User: The target is a DUF1311 domain-containing protein from an unclassified Ciceribacter: MTIANRCWRRISSATGLAILALTLIAVERAEAEDDHIPFPKLQTETYCRELVAKMLDPAEQKQEYLKCMGEELLRSISARPYWDLLSGKKQRWLVERHYKEPRHQTYGTLQKYLEVEIGHACMARELDCQKK

The starting minibinder is: MDEEQEQLAEVLAGASPETLASLIRRMLQEIPRLLARLNSDPGPNDPRIRRFLLRQIEDHLEMLAFIVRVLRA

Predicted structure:
Amino acid sequence: MTIANRCWRRISSATGLAILALTLIAVERAEAEDDHIPFPKLQTETYCRELVAKMLDPAEQKQEYLKCMGEELLRSISARPYWDLLSGKKQRWLVERHYKEPRHQTYGTLQKYLEVEIGHACMARELDCQKK
Amino acid sequence: MDEEQEQLAEVLAGASPETLASLIRRMLQEIPRLLARLNSDPGPNDPRIRRFLLRQIEDHLEMLAFIVRVLRA
């Protein structure tokens, strides 16, 4: 990060306001592509509401909704450490591919996708995962 | 963790005893599973994976302790 900042500052020359603006846009885009993004804050309320929508008893529906929301919190806690093991490119790819629609925003699938991608990184030896 | 604790407190405010027991049971089931992964043979050799499994265990324990504090108050 500091190295990228030094290179960026070296590019600042007298012809540089237009070039600086273009390089700032390109550098920010490149850094976003390579840099990690924050752990996703999924819109789990819609997911949990849809999950319980067909229940007939409103009191049971409310309790199952609260159970779903609590479980989503636990799933996010379990998933968060795996998130940091992925590259920023894989992180952005996962969010863009799977989490555009609110109905799909559950940490249950995120945890599964992360486990798959960690498995791929183990097989590619990007992580030192002990094999039998 | 303060943000996750506040979100959990909101869930707990509306939760019946049965709903609360279900959430606690899920937390208690998860800890042995994580320990089994940590101690598996072959176990995780990458120190980053090992630290993340330990962090997950710590986070579950902290959330359980938070629930107990809320219930005792």

Where do they meet?

Expert: Binder helices 1 and 2 lie against the target's helical stretch from Q63 to L74. Helix 3 reaches target I77, S78 and P81, and the loop before it meets the target's tail around D128 and Q130. All structures and binding effects here are computed, not measured, and may be mistaken.

User: What does E4I do? In helix 1, E4 rests on target L73 and forms a salt bridge with R80.

Expert: This mutant is a better predicted binder and becomes the parent. I4 only grazes both residues, and binder D59 loses target I77, so the contacts don't explain the gain.

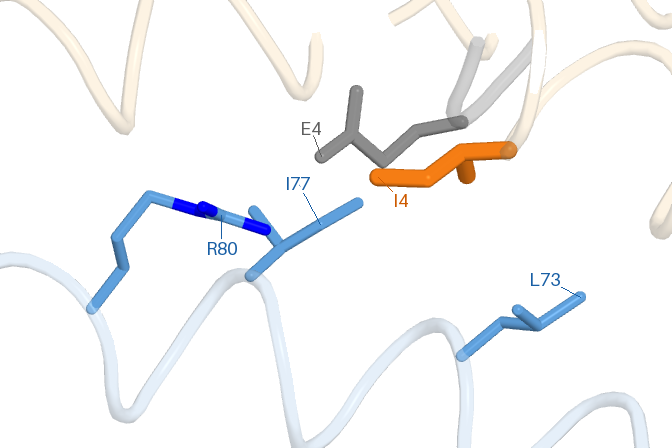
E4I near target L73, I77 and R80, with the old side chain gray, the new one orange and target residues blue. Dashes in these pictures mark polar contacts in a single prediction; the description keeps to bonds found in a majority of the models.

User: What about M27K, in helix 2, where methionine lies against target L74?

Expert: It is a poorer predicted binder. K27 hydrogen-bonds to target S78 but gives up L74, and binder R37 loses its bond to target Y82. A charged side chain probably covers that leucine less well.

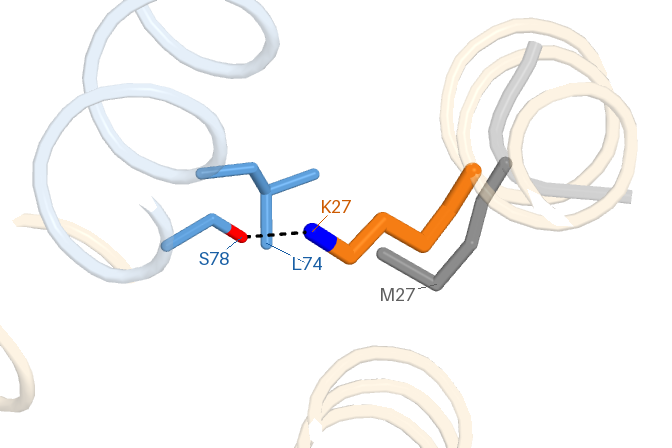
M27K with target L74 and S78, the old binder overlaid on the new pose.

User: V11, in helix 1, nestles against target L66, M69 and G70. How does V11D fare?

Expert: It is a far poorer predicted binder, with no reliable placement on the target. Burying a carboxylate in this nonpolar patch would likely cost hydration with nothing to offset the charge.

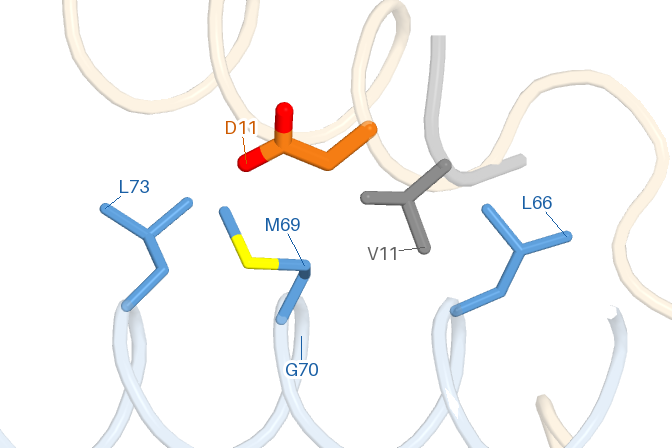
V11D beside target L66, M69, G70 and L73.

User: And G14I? That helix 1 glycine hydrogen-bonds to target Q63 through its backbone.

Expert: The result is a poorer predicted binder. I14 touches target L66, but the Q63 bond disappears. A branched side chain may disturb the backbone geometry that bond needs.

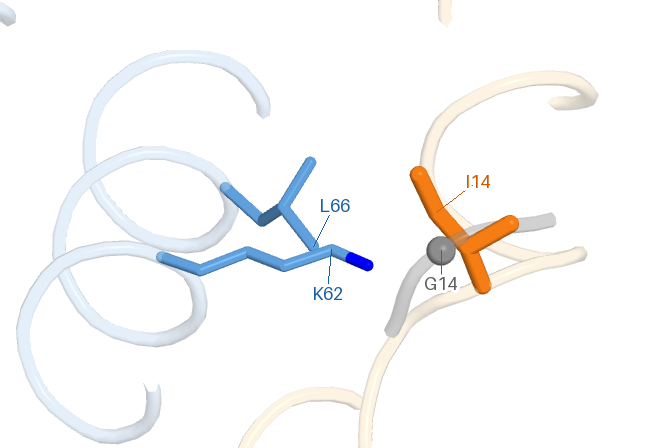
G14I near target K62 and L66.

User: Take T19D/P42L/R48Y. T19, in helix 2, bonds to target Q63 and touches K67. Loop residue P42 meets target Q130, and R48, in helix 3, skims L85 and L127.

Expert: Together they make a far poorer predicted binder, and no dependable pose emerges. Disrupting the Q63 bond could contribute, but no single edit can be blamed.

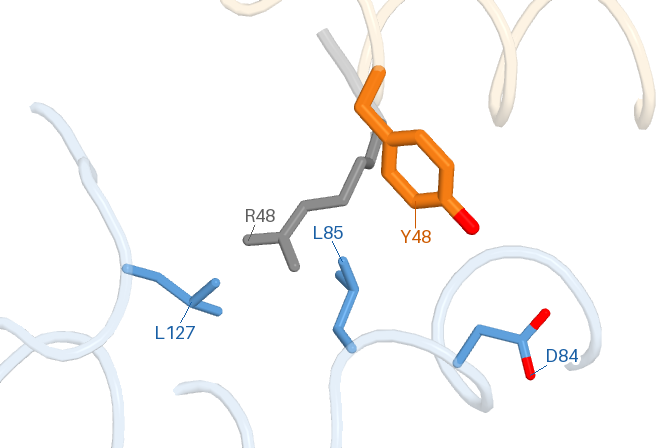
R48Y near target D84, L85 and L127, the mutant overlaid on the parent's pose.

User: In helix 3, F52 leans on target P81 and D84. What happens with F52L?

Expert: That gives a better predicted binder, which takes over as parent. L52 contacts target P81, Y82 and L85, and binder D59 regains target I77. The smaller side chain seems to fit this largely nonpolar patch more comfortably than the ring.

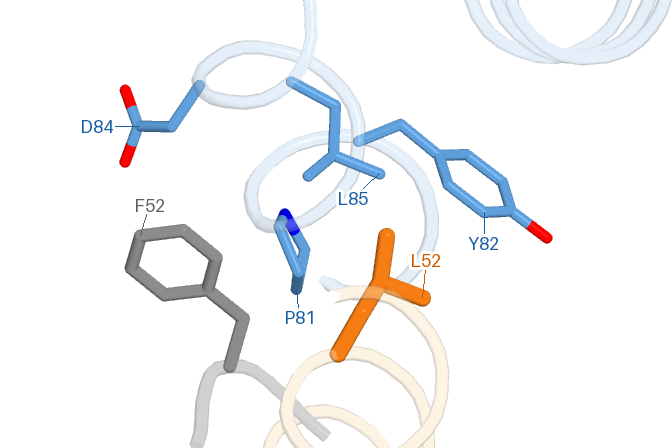
F52L among target P81, Y82, D84 and L85.

User: How about N45A, in the loop that touches target K131?

Expert: Predicted binding is about the same, so the parent stays. A45 only brushes target D128 and C129, suggesting the asparagine contributes little.

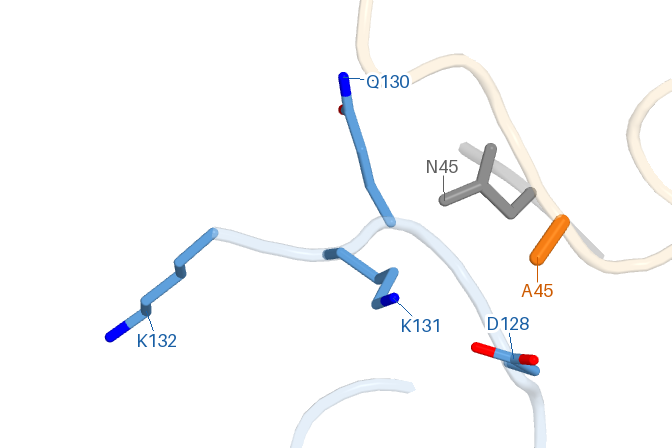
N45A beside target D128, Q130, K131 and K132.

User: What does L52V do, with leucine sitting on target P81, Y82 and L85?

Expert: The mutant is a better predicted binder and is carried forward. V52 keeps all three contacts, while binder M1, P42 and D46 pick up target I77, Q130 and L127, respectively. Less bulk may let the surrounding surfaces settle closer.

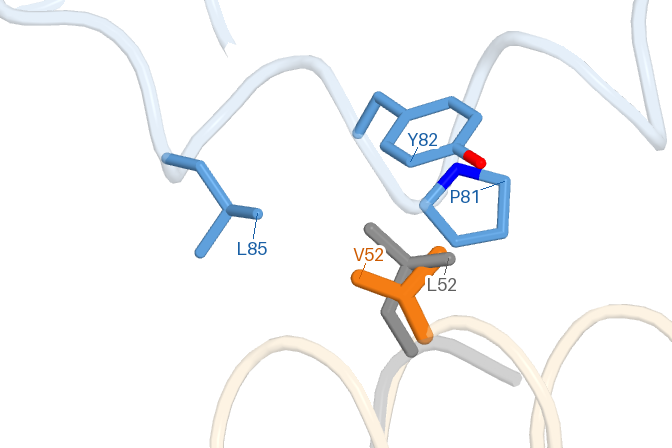
L52V against target P81, Y82 and L85.

User: And T19Q, replacing the threonine that bonds to target Q63 and touches K67?

Expert: Here the mutant is a poorer predicted binder. Q19 bonds to both the backbone and side chain of Q63, but loses K67, while binder I4 and V11 lose target L73 and L66. The longer side chain perhaps gains its bond at the expense of helix 1 packing.

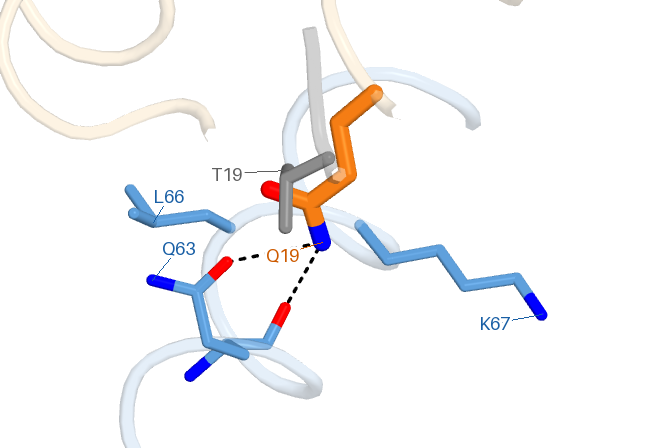
T19Q with target Q63, L66 and K67.

User: H60, in helix 3, contacts target I77 and S78. What comes of H60F?

Expert: It is a comparable predicted binder and isn't kept. F60 covers target L74 and I77, but binder R26 and D59 lose those same residues, so the changes may cancel.

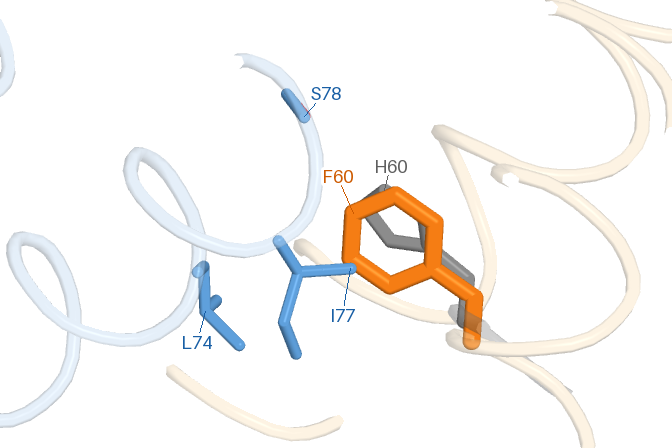
H60F near target L74, I77 and S78.

User: Consider L23R/I49S/R55N. L23, in helix 2, lies over target G70 and E71. In helix 3, I49 touches target L127 and C129, and R55 touches P81.

Expert: This is a far poorer predicted binder, without a trustworthy docked structure. Replacing two nonpolar contact residues with polar ones is a plausible cause, though the edits can't be separated.

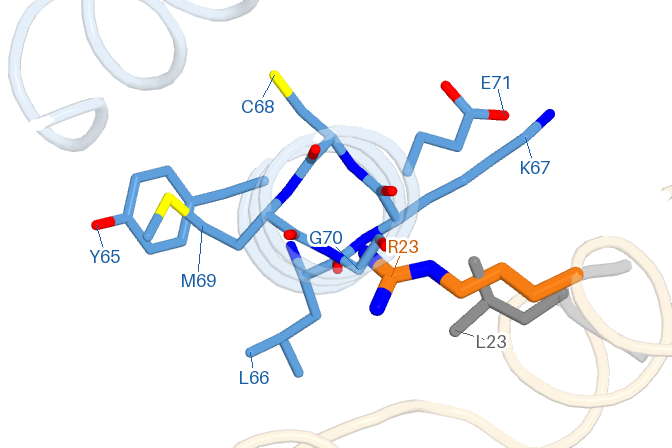
L23R near target K67, G70 and E71, the mutant superimposed on the parent's pose.

User: What about Q7H, where helix 1 meets target L73?

Expert: Predicted binding hardly moves, and Q7 stays. Histidine also rests on L73, so either side chain appears adequate.

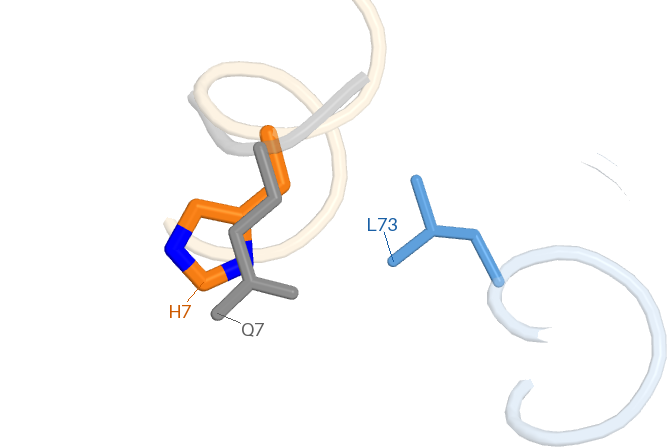
Q7H beside target L73.

User: In the parent, I4 now contacts target L73 and I77. How does I4L compare?

Expert: It is an equivalent predicted binder, and the parent is unchanged. L4 only skims target L73, S76, I77 and R80, suggesting that a snug fit matters little here.

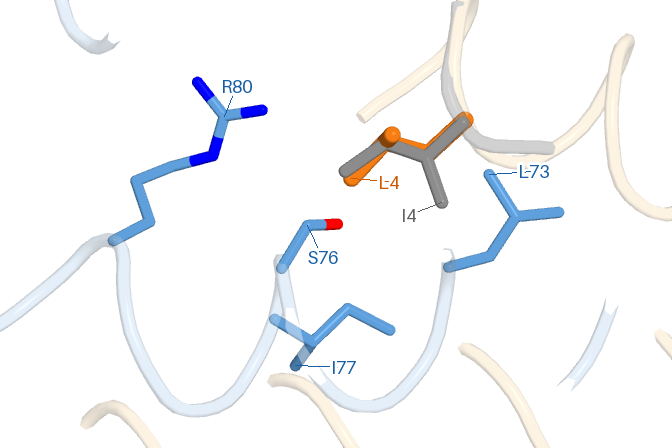
I4L near target L73, S76, I77 and R80.

User: Take R48V/Q56R/M63L, all in helix 3. R48 touches target L85 and bonds to the E126 backbone. Q56 bonds to the backbone of target S78 and contacts S78 and P81, while M63 rests on I77.

Expert: The combination is a better predicted binder and becomes the parent. V48 sits against target L85 and C129, with a backbone-to-backbone bond to C129. R56 keeps the glutamine's contacts, adds packing and a hydrogen bond with target Y82, and forms a salt bridge with E115, as does binder R37. L63 keeps target I77. Charge pairing and a better-secured tail may both help, but no edit is tested alone.

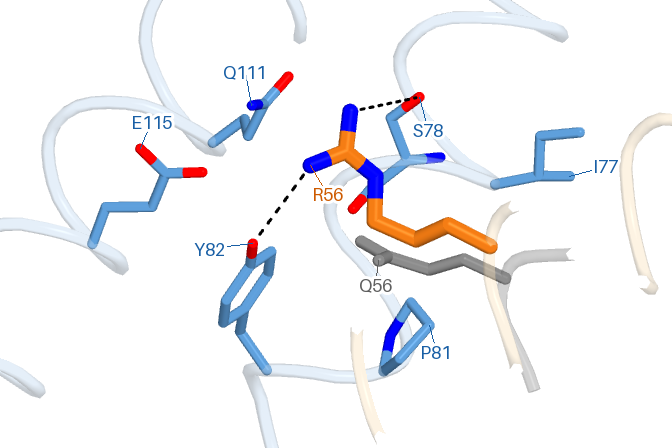
Q56R with target S78, P81, Y82 and E115.

User: And R55K, where arginine lies along target P81?

Expert: It is a similar predicted binder, so R55 remains. Lysine also contacts P81, probably because both side chains offer a long hydrocarbon stem.

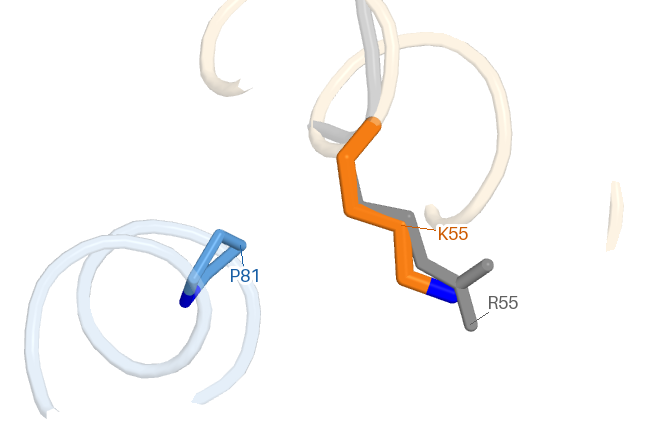
R55K against target P81.

User: What does A15W/S16V/V48M do? In the first loop, A15 grazes target Q63 and L66, and S16 bonds to Q63 through backbone and side chain. V48 holds target L85 and C129.

Expert: Out comes a far poorer predicted binder. W15 contacts target L66 and G70 and bonds to the L66 backbone, while binder V11 loses target L66 and M69, and binder L23 loses G70. V16 lacks the side-chain bond, and M48 trades target C129 for L127. Tryptophan may crowd out existing packing, though any of the edits could contribute.

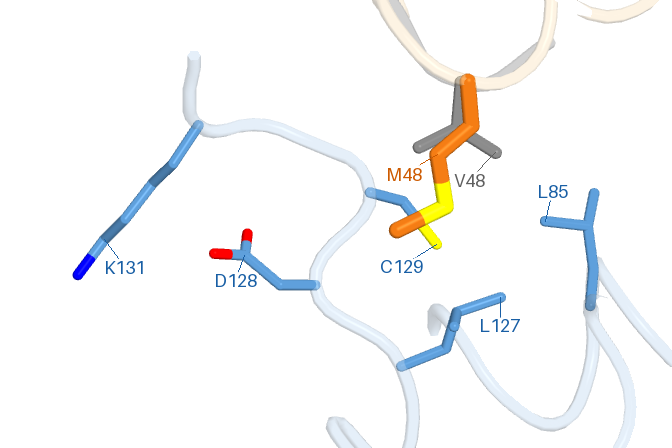
V48M near target L85, L127 and C129.

User: How about S16E, given serine's bonds to target Q63?

Expert: Predicted binding is essentially level, and the edit isn't kept. E16 retains the backbone bond and contact with Q63, so the side-chain bond seems dispensable.

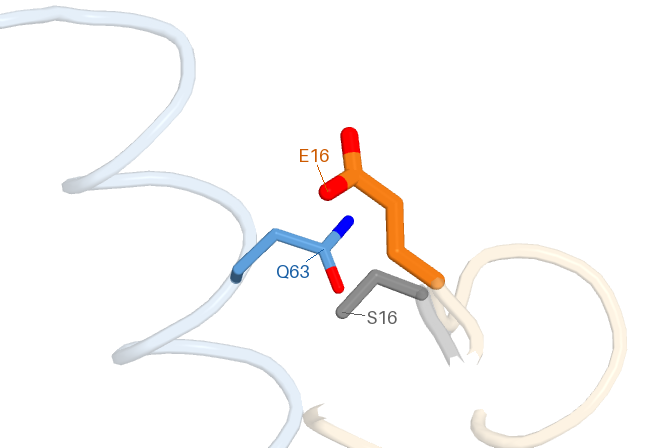
S16E beside target Q63.

User: Which design comes out best overall?

Expert: The one carrying E4I/R48V/F52V/Q56R/M63L, a far better predicted binder than the start, with a confidently modelled interface: MDEIQEQLAEVLAGASPETLASLIRRMLQEIPRLLARLNSDPGPNDPVIRRVLLRRIEDHLELLAFIVRVLRA

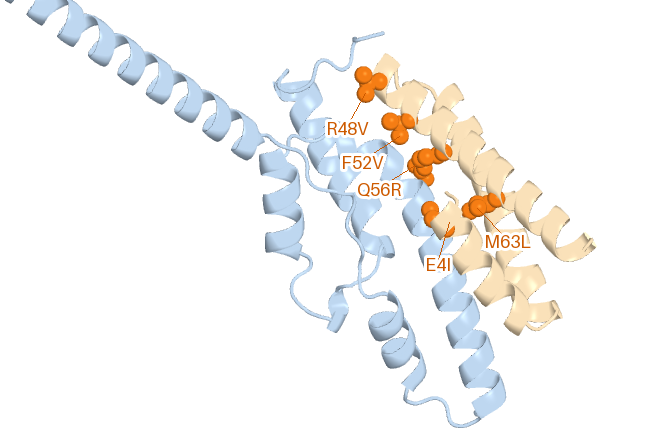
The final complex, target pale blue and binder pale orange, with side chains that differ from the start as orange spheres.

User: What does this target want from a binder?

Expert: The predictions favor nonpolar cover along the target's L66 to L74 stretch, supplied by binder V11, L23 and M27, with isoleucine or leucine at position 4. Near target Q63, they favor keeping G14, T19 and the backbone bond from position 16.

In helix 3, they favor a small hydrophobic residue at 52 against target P81 and Y82, with valine ahead of leucine and phenylalanine. V48 at the target's tail, R56 reaching target E115 and L63 on I77 are favored as a set. Binder positions 7, 16, 45, 55 and 60 tolerate the single edits tried.

They disfavor aspartate at 11, lysine at 27 and extra bulk at 14, 19 or 52. A new hydrogen bond is no predicted gain here when it comes with lost packing.